The target sequence, from geranylgeranyl diphosphate synthase of leotiomyceta, is MQLKPSQSIHRLGTFGMDEELWTERKENILLAPYEYLAQHPGKDIRGQFIAAFNVWLQVPHESLDVISSVVKLLHTASLLIDDIEDASELRRGLPVANNIFGVAQTINSANYVYFKALSELETLDNPELVKIFTSELLNLHRGQGLDLYWRDTSTCPSELEYLDMVNHKTGGLFRLAVKLMQAESATSM
The 63-residue minibinder that everything below starts from is MSKIDKKIKTMDKALKKLFGIDYDLFEFYDKFKKKNGGKFDKSTRRKFIEEFLDELFRLLARR

Structure prediction before any mutation:
């Protein structure tokens, strides 16, 4: 005798993680390393940079709020990763998140927040924004990856290679902010 | 004071506050205009901002 289509097929349809099973407590677990750093903010240089460029770009306030939030999420998440990669002990005068939550949880929290930033950006319903986000995050990782490789191999890059790396690594979030603003600008700046 | 002069002064103040640099944005703007036939319209303004960002991050990298 063979079993009829079983309750197991019905149960398999409910084994996946869905919105009903994702709780605020679970969300807070994932965000804990991020929120630890976010609760102790540094100077809001990127926010002030965005405000300064908006004199030129005149981005509508709704779009500007989303862009500012996305840049803040990415910046704070990137600092979690930087502290691991640089073997830092302190950030903003406090122990680094990975010394409290562990490296694995901190990496996953930062990666999760990268995608939360993308999800927030998608609310503007402009497909050019996703293209910009993708390109600039690739550039960030290219810059950081080469910087780490040269550091770890004691390699001195050419001036051209160094400036290209700095443009990708250090300028990346500033450049991302301006490109997102240009794509949402009421003027063609 | 013209609209562009106000925008340049606002950006100069922001650069000094944010990065501690004393950059002559008026000189950069004038050089850009000469290079672009004296024009500063919609198409050249986008190019100006992109060239300015490149220059800014080159300057910051050397510090």
């Amino acid at each position: 005798m063979q079993l009829k289509p079983s309750q197991s097929i019905h149960r398999l349809g409910t084994f996946g993680m869905d919105e009903e099973l994702w709780t605020e407590r679970k969300e807070n677990i994932l965000l804990a390393p991020y929120e630890y750093l976010a609760q102790h903010p540094g100077k809001d240089i990127r926010g002030q940079f965005i405000a300064a460029f908006n004199v030129w770009l005149q981005v509508p306030h709704e779009s500007l709020d989303v862009i500012s939030s996305v840049v803040k999420l990415l910046h704070t998440a990137s600092l979690l990763i930087d502290d691991i990669e640089d073997a830092s002990e302190l950030r903003r005068g406090l122990p680094v998140a990975n010394n409290i939550f562990g490296v694995a949880q901190t990496i996953n929290s930062a990666n999760y927040v990268y995608f939360k930033a993308l999800s927030e950006l998608e609310t503007l319903d402009n497909p050019e924004l996703v293209k910009i986000f993708t390109s600039e995050l690739l550039n960030l990782h290219r810059g950081q990856g080469l910087d780490l490789y040269w550091r770890d191999t004691s390699t001195c890059p050419s001036e051209l290679e160094y400036l290209d790396m700095v443009n990708h690594k250090t300028g990346g979030l500033f450049r991302l902010a301006v490109k997102l603003m240009q794509a949402e600008s009421a003027t063609s700046m | 004071m013209s609209k562009i002069d106000k925008k340049i002064k606002t950006m100069d103040k922001a650069l000094k506050k944010l990065f501690g640099i004393d950059y002559d944005l008026f000189e950069f703007y004038d050089k850009f205009k000469k290079k672009n036939g004296g024009k500063f319209d919609k198409s050249t303004r986008r190019k100006f901002i992109e060239e300015f960002l490149d220059e800014l991050f080159r300057l910051l990298a050397r510090r």

The target is an enzyme that makes a building block for isoprenoids. All the structures and all the verdicts on binding here came out of a computer model; nobody measured any of them.

The site is a mostly helical surface. One part is greasy, built from the target's I45, F49, A51, A52, F53, V55 and W56. Alongside it, G171, F174 and V178 sit among polar and charged residues: E128, E159, N167, R175 and Q182. The loop at S185 to M189 lies at one edge. The starting binder laid two helices here. Helix 1 put I4, K7, I8, M11, L18 and F19 against the greasy part, while helix 3 placed F52, L53 and F57 on nonpolar surface and paired D54 with the target's R175.

The first round made the mutation A to M at position 14, in helix 1. It was predicted to improve binding by a large margin, so M14 was carried forward. The old alanine only grazed the target's A52, whereas the methionine reached A51, A52 and V55. A long, flexible, nonpolar side chain probably filled space that alanine had left empty.

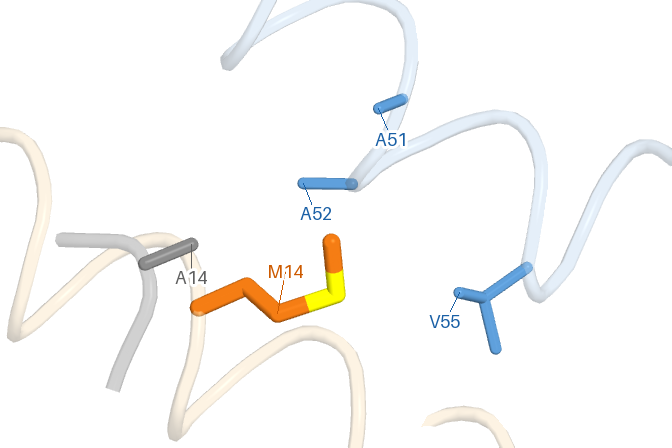
A to M at position 14, with the old side chain in gray, the new one in orange and the target's A51, A52 and V55 in blue. Only one of the repeated predictions is pictured each time, with dashes for its possible hydrogen bonds; the text follows the consensus of the predictions, so the two can differ.

Next came L to W at position 15, the neighboring residue in helix 1. This scored far below the best design so far and was dropped. L15 had been sitting against the target's F49, A52 and F53; W15 held no lasting contact with the target, and M14 lost its touch on A51. Tryptophan is nonpolar enough for such a place, so its bulk is the likelier problem.

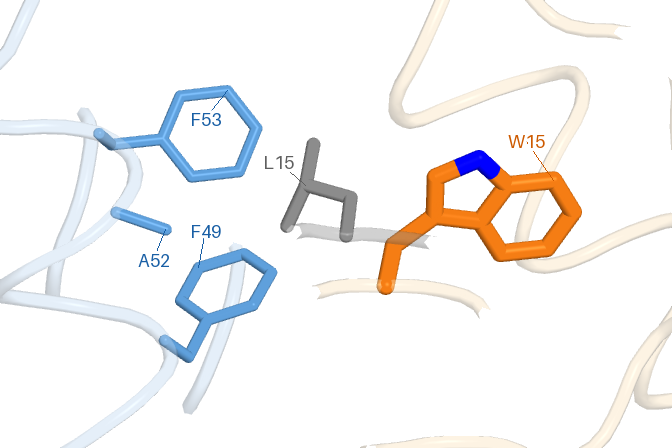
L to W at position 15, with the target's F49, A52 and F53.

The following round returned to position 14, with M to V. Binding was predicted to be much weaker, and M14 stayed. Valine kept only the contact with the target's A52, giving up A51 and V55, and L15 next door lost F49 and A52. The short side chain probably could not reach as far as methionine.

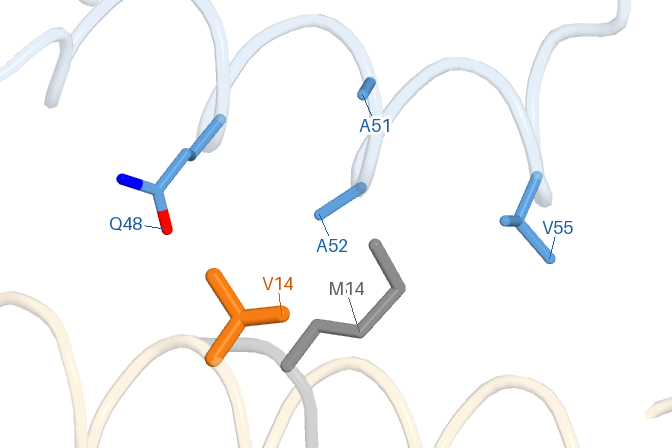
M to V at position 14, with the target's Q48, A51, A52 and V55.

F to Y at position 57, in helix 3, was then tried. It was predicted to impair binding, by a plain rather than a large margin, and was not kept. Y57 still covered the target's G171 and F174, and even gained a hydrogen bond to the backbone of R175. Elsewhere, the binder's R62 lost its salt bridge with the target's E159. The added hydroxyl may have been a poor trade in a spot that suits a purely nonpolar ring.

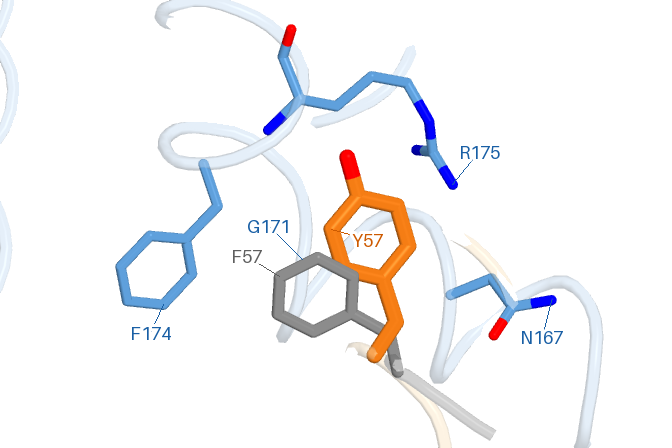
F to Y at position 57, with the target's N167, G171, F174 and R175.

Position 14 came up again, this time M to L. It scored far below the best design so far, so methionine remained. Leucine is about as greasy as methionine, yet it touched only the target's A52 and lost A51 and V55. That points to length, more than greasiness, as what mattered here.

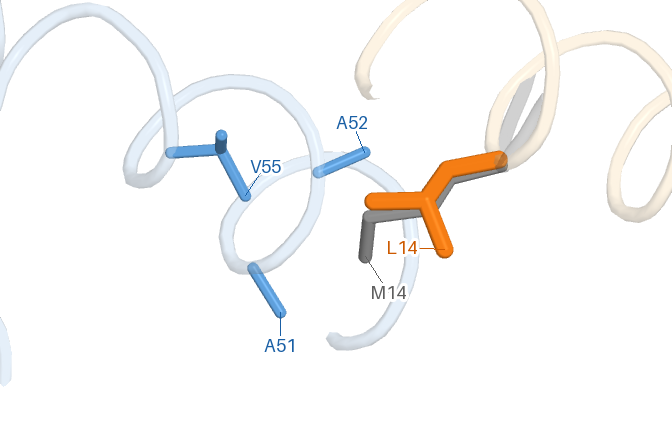
M to L at position 14, with the target's A51, A52 and V55.

The next mutation was D to L at position 54, in helix 3. It was predicted to impair binding, again plainly, and D54 was retained. The aspartate had made a salt bridge with the target's R175 and a hydrogen bond to N167. Leucine merely rested against N167. Losing a negative charge beside an arginine is a reasonable explanation.

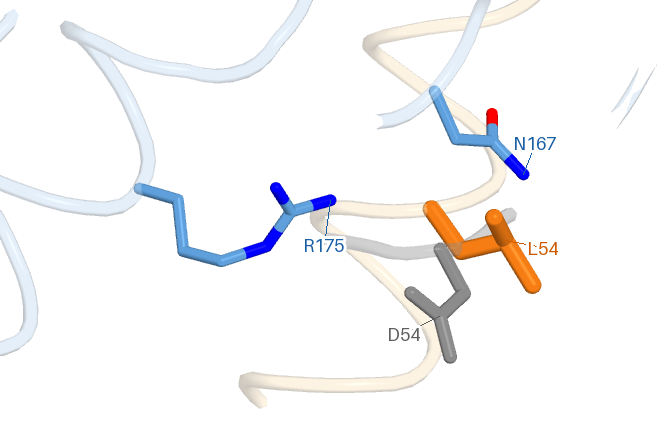
D to L at position 54, with the target's N167 and R175.

Two mutations then went in together: L to E at position 15 and L to F at position 53. The pair scored far below the best design so far and was rejected. Before the change, L15 lay on the target's F49, A52 and F53, and L53 on F49, R175 and V178. Afterward, the model could not settle on a dependable placement for the binder, so the new contacts can't be read. A charged glutamate among aromatic residues is an obvious suspect, but this round can't separate it from L53F.

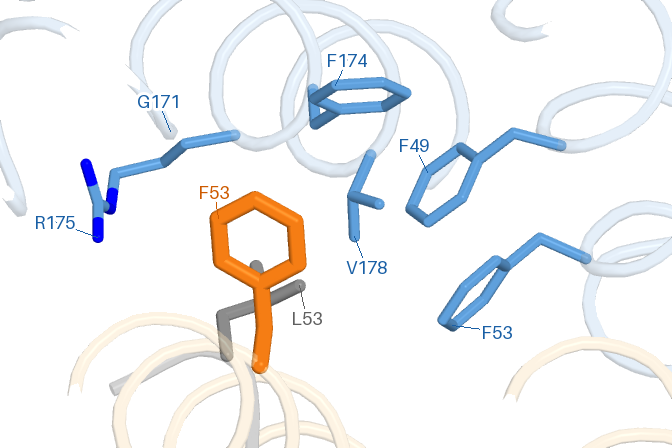
L to F at position 53, with the target's F49, F53, G171, F174, R175 and V178.

K to R at position 7, in helix 1, followed. It was predicted to improve binding, and R7 became part of the best design so far. Lysine had lain along the target's V55 and W56; arginine kept both and added contact with Q58, including a hydrogen bond. Its larger, polar end group probably let it serve the greasy surface and the polar residue beside it at once. The binder's R45 also picked up a hydrogen bond to the target's Q182.

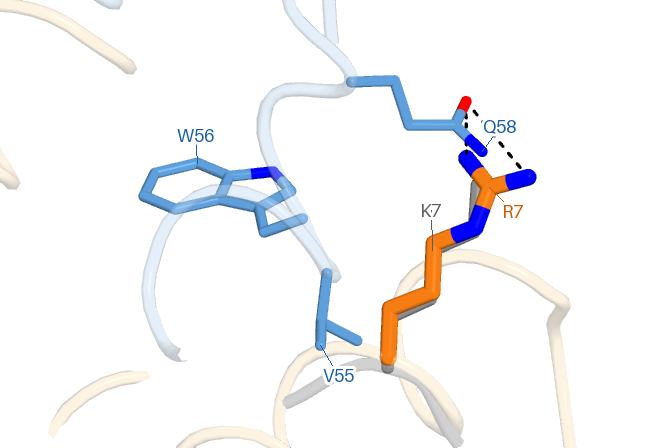
K to R at position 7, with the target's V55, W56 and Q58.

Another pair came next: I to P at position 8 and R to L at position 46. Predicted binding fell sharply, and neither was kept. I8 had rested on the target's W56, but P8 found no stable contact. R46 had formed a salt bridge with E128 and lain against Q182; L46 kept only Q182. Proline tends to disrupt helices, and leucine cannot replace a charge, so either mutation could have done the damage.

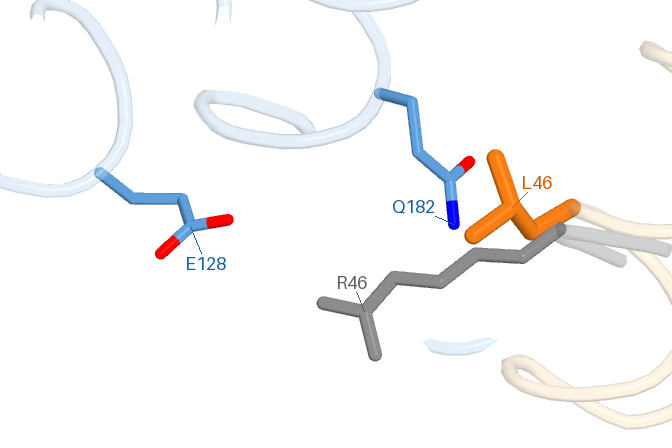
R to L at position 46, with the target's E128 and Q182.

The round after that combined I to V at position 4 with R to Q at position 45. It was predicted to improve binding, and both mutations were carried forward. The contacts don't explain why. V4 only brushed the target's W56, where I4 had sat against M189. Q45 kept W56 but gave up R45's contacts with L57 and Q182 and its hydrogen bonds to Q182, S185 and T187. The binder's K42 gained a side-chain hydrogen bond to the backbone of Q182, which may have made up for some of that. The two mutations were not tested apart.

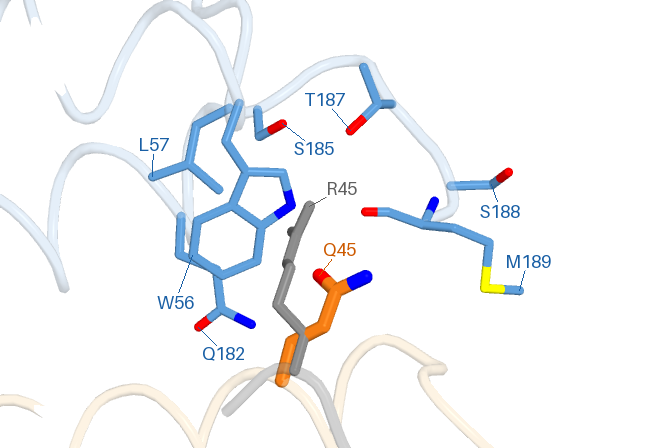
R to Q at position 45, with the target's W56, L57, Q182, S185, T187, S188 and M189.

F to L at position 57 was the next mutation. It scored below the best design so far, a plain loss, and F57 stayed. Leucine still covered the target's G171 and F174 and also touched R175, so the contact list alone doesn't show a deficit. What it lacked was the aromatic ring, which may suit F174 better.

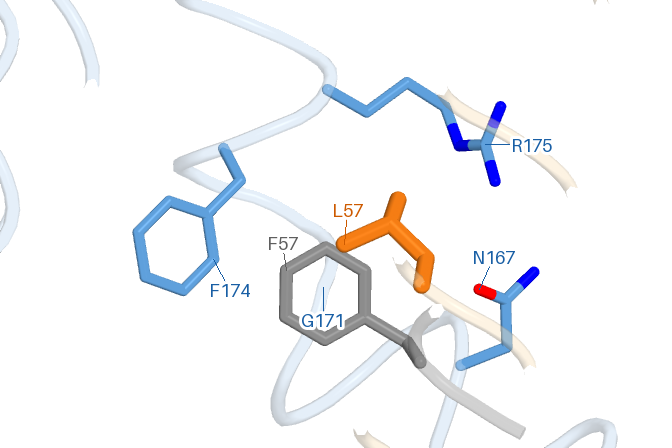
F to L at position 57, with the target's N167, G171, F174 and R175.

The same F57L then appeared together with I to L at position 49, also in helix 3. This pair was predicted to impair binding by a large margin and was dropped. L49 kept I49's contacts with the target's W56, V178 and Q182 and added F53, while D54 lost its hydrogen bond to N167. Since F57L alone had cost less, I49L probably added harm, though the contacts at position 49 don't show how.

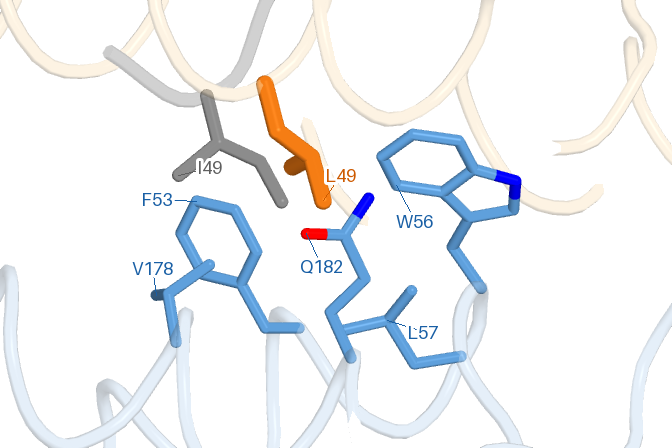
I to L at position 49, with the target's F53, W56, L57, V178 and Q182.

R to K at position 46 came next. It scored about level with the best design so far, and the arginine was left in place. K46 preserved both the salt bridge with the target's E128 and the contact with Q182. A positive charge is probably what counts here, and either residue supplies it.

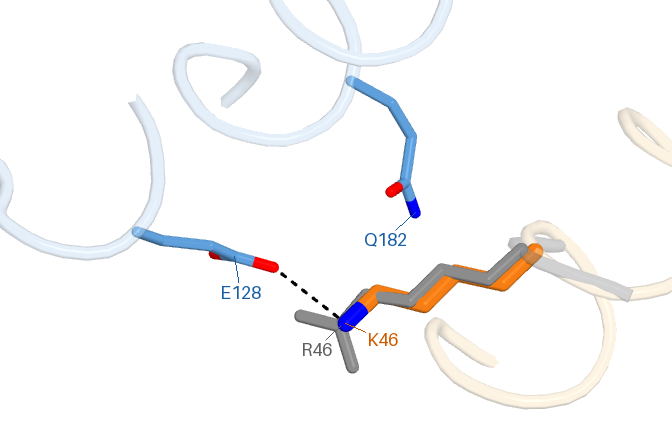
R to K at position 46, with the target's E128 and Q182.

K to Q at position 47, one residue along, also left predicted binding essentially unchanged, and it was not adopted. Neither side chain held any lasting contact with the target, which fits the flat result.

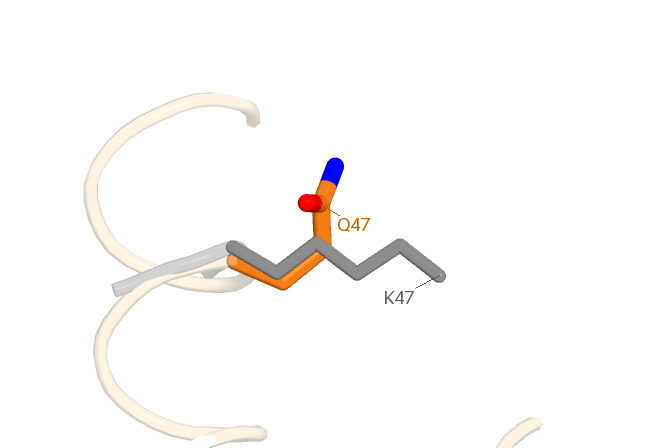
K to Q at position 47, where no target residue is close enough to be drawn.

L to D at position 18, in helix 1, followed. It was predicted to impair binding severely, and L18 stayed. Leucine had covered the target's I45, Q48 and F49; aspartate only grazed Q48. A negative charge is a poor replacement for a greasy side chain beside isoleucine and phenylalanine.

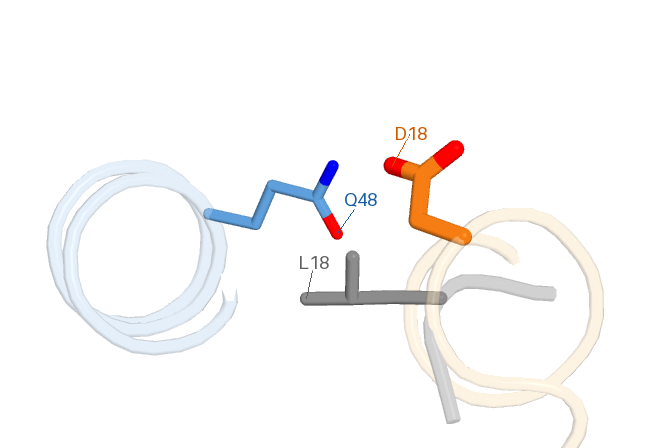
L to D at position 18, with the old binder laid onto the new pose and the target's Q48 shown.

The next round paired Y to G at position 23, in a loop, with F to L at position 57. It scored far below the best design so far and was set aside. L57 again touched the target's G171, F174 and R175, and neither Y23 nor G23 held the target. The pair did worse than F57L had alone, so Y23G probably carried its own cost, perhaps because glycine makes a loop more flexible.

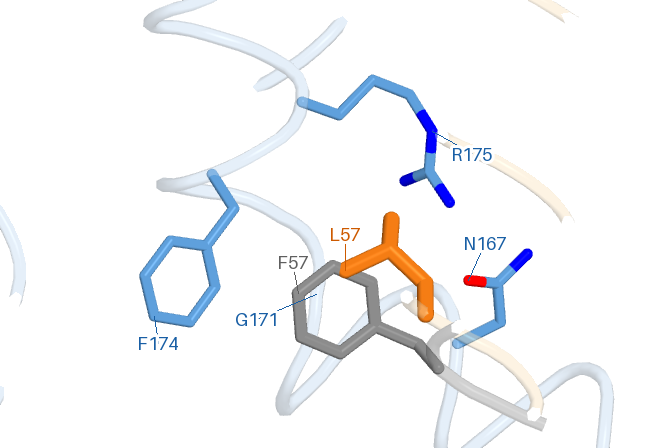
F to L at position 57, with the target's N167, G171, F174 and R175.

Then I to V at position 8 was combined with I to L at position 49. Together they were predicted to impair binding, by a plain margin, and neither was kept. V8 still sat on the target's W56, and L49 held W56, V178 and Q182 while adding F53. The contacts don't account for the loss, and the two mutations can't be told apart.

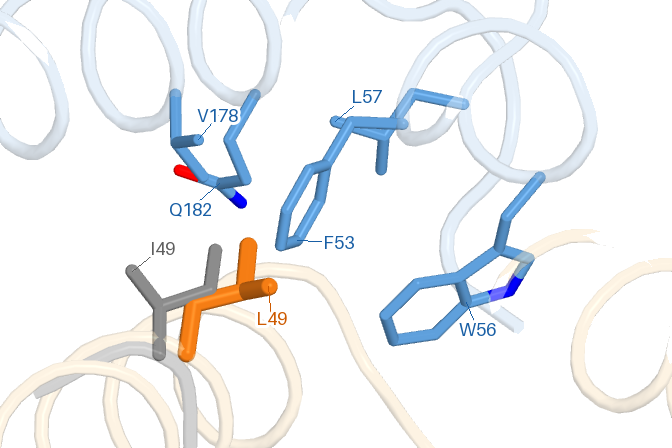
I to L at position 49, with the target's F53, W56, L57, V178 and Q182.

That was the last round. The overall best carries V4, R7, M14 and Q45, and was predicted to bind far better than the starting design: MSKVDKRIKTMDKMLKKLFGIDYDLFEFYDKFKKKNGGKFDKSTQRKFIEEFLDELFRLLARR

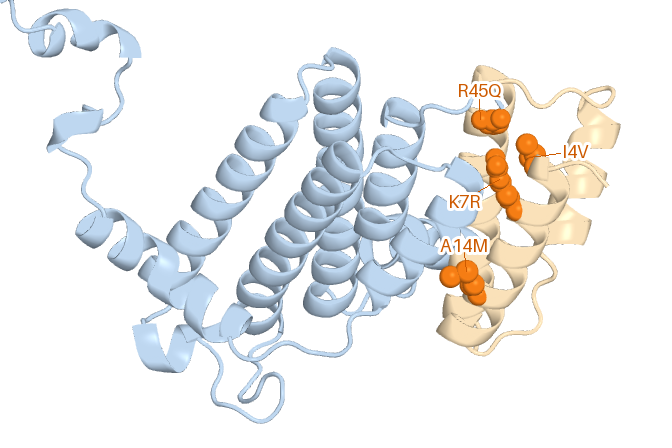
The whole final complex, with the target in pale blue, the binder in pale orange and the side chains that differ from the start as orange spheres.

So what does this target want from a binder? The predictions favor a greasy helix 1 against the target's I45 to W56 stretch. Position 14 wants methionine: alanine, valine and leucine all did worse. Position 15 wants leucine rather than tryptophan, and glutamate looks risky, though it was only tried alongside L53F. Position 18 needs a nonpolar side chain, not an acid. Position 7 does best with arginine, which covers V55 and W56 and also reaches Q58.

On helix 3, position 57 favors phenylalanine over tyrosine or leucine, and position 54 favors aspartate, facing R175. Position 46 seems to need a positive charge near E128; arginine and lysine were equivalent, while leucine failed only in company with I8P. Isoleucine looks like the safer choice at 49, but leucine there was never tested alone. The gain from V4 and Q45 belongs to the pair, and its cause is open. Above all, avoid putting charge or excess bulk into the greasy part, and don't assume that more listed contacts mean stronger predicted binding.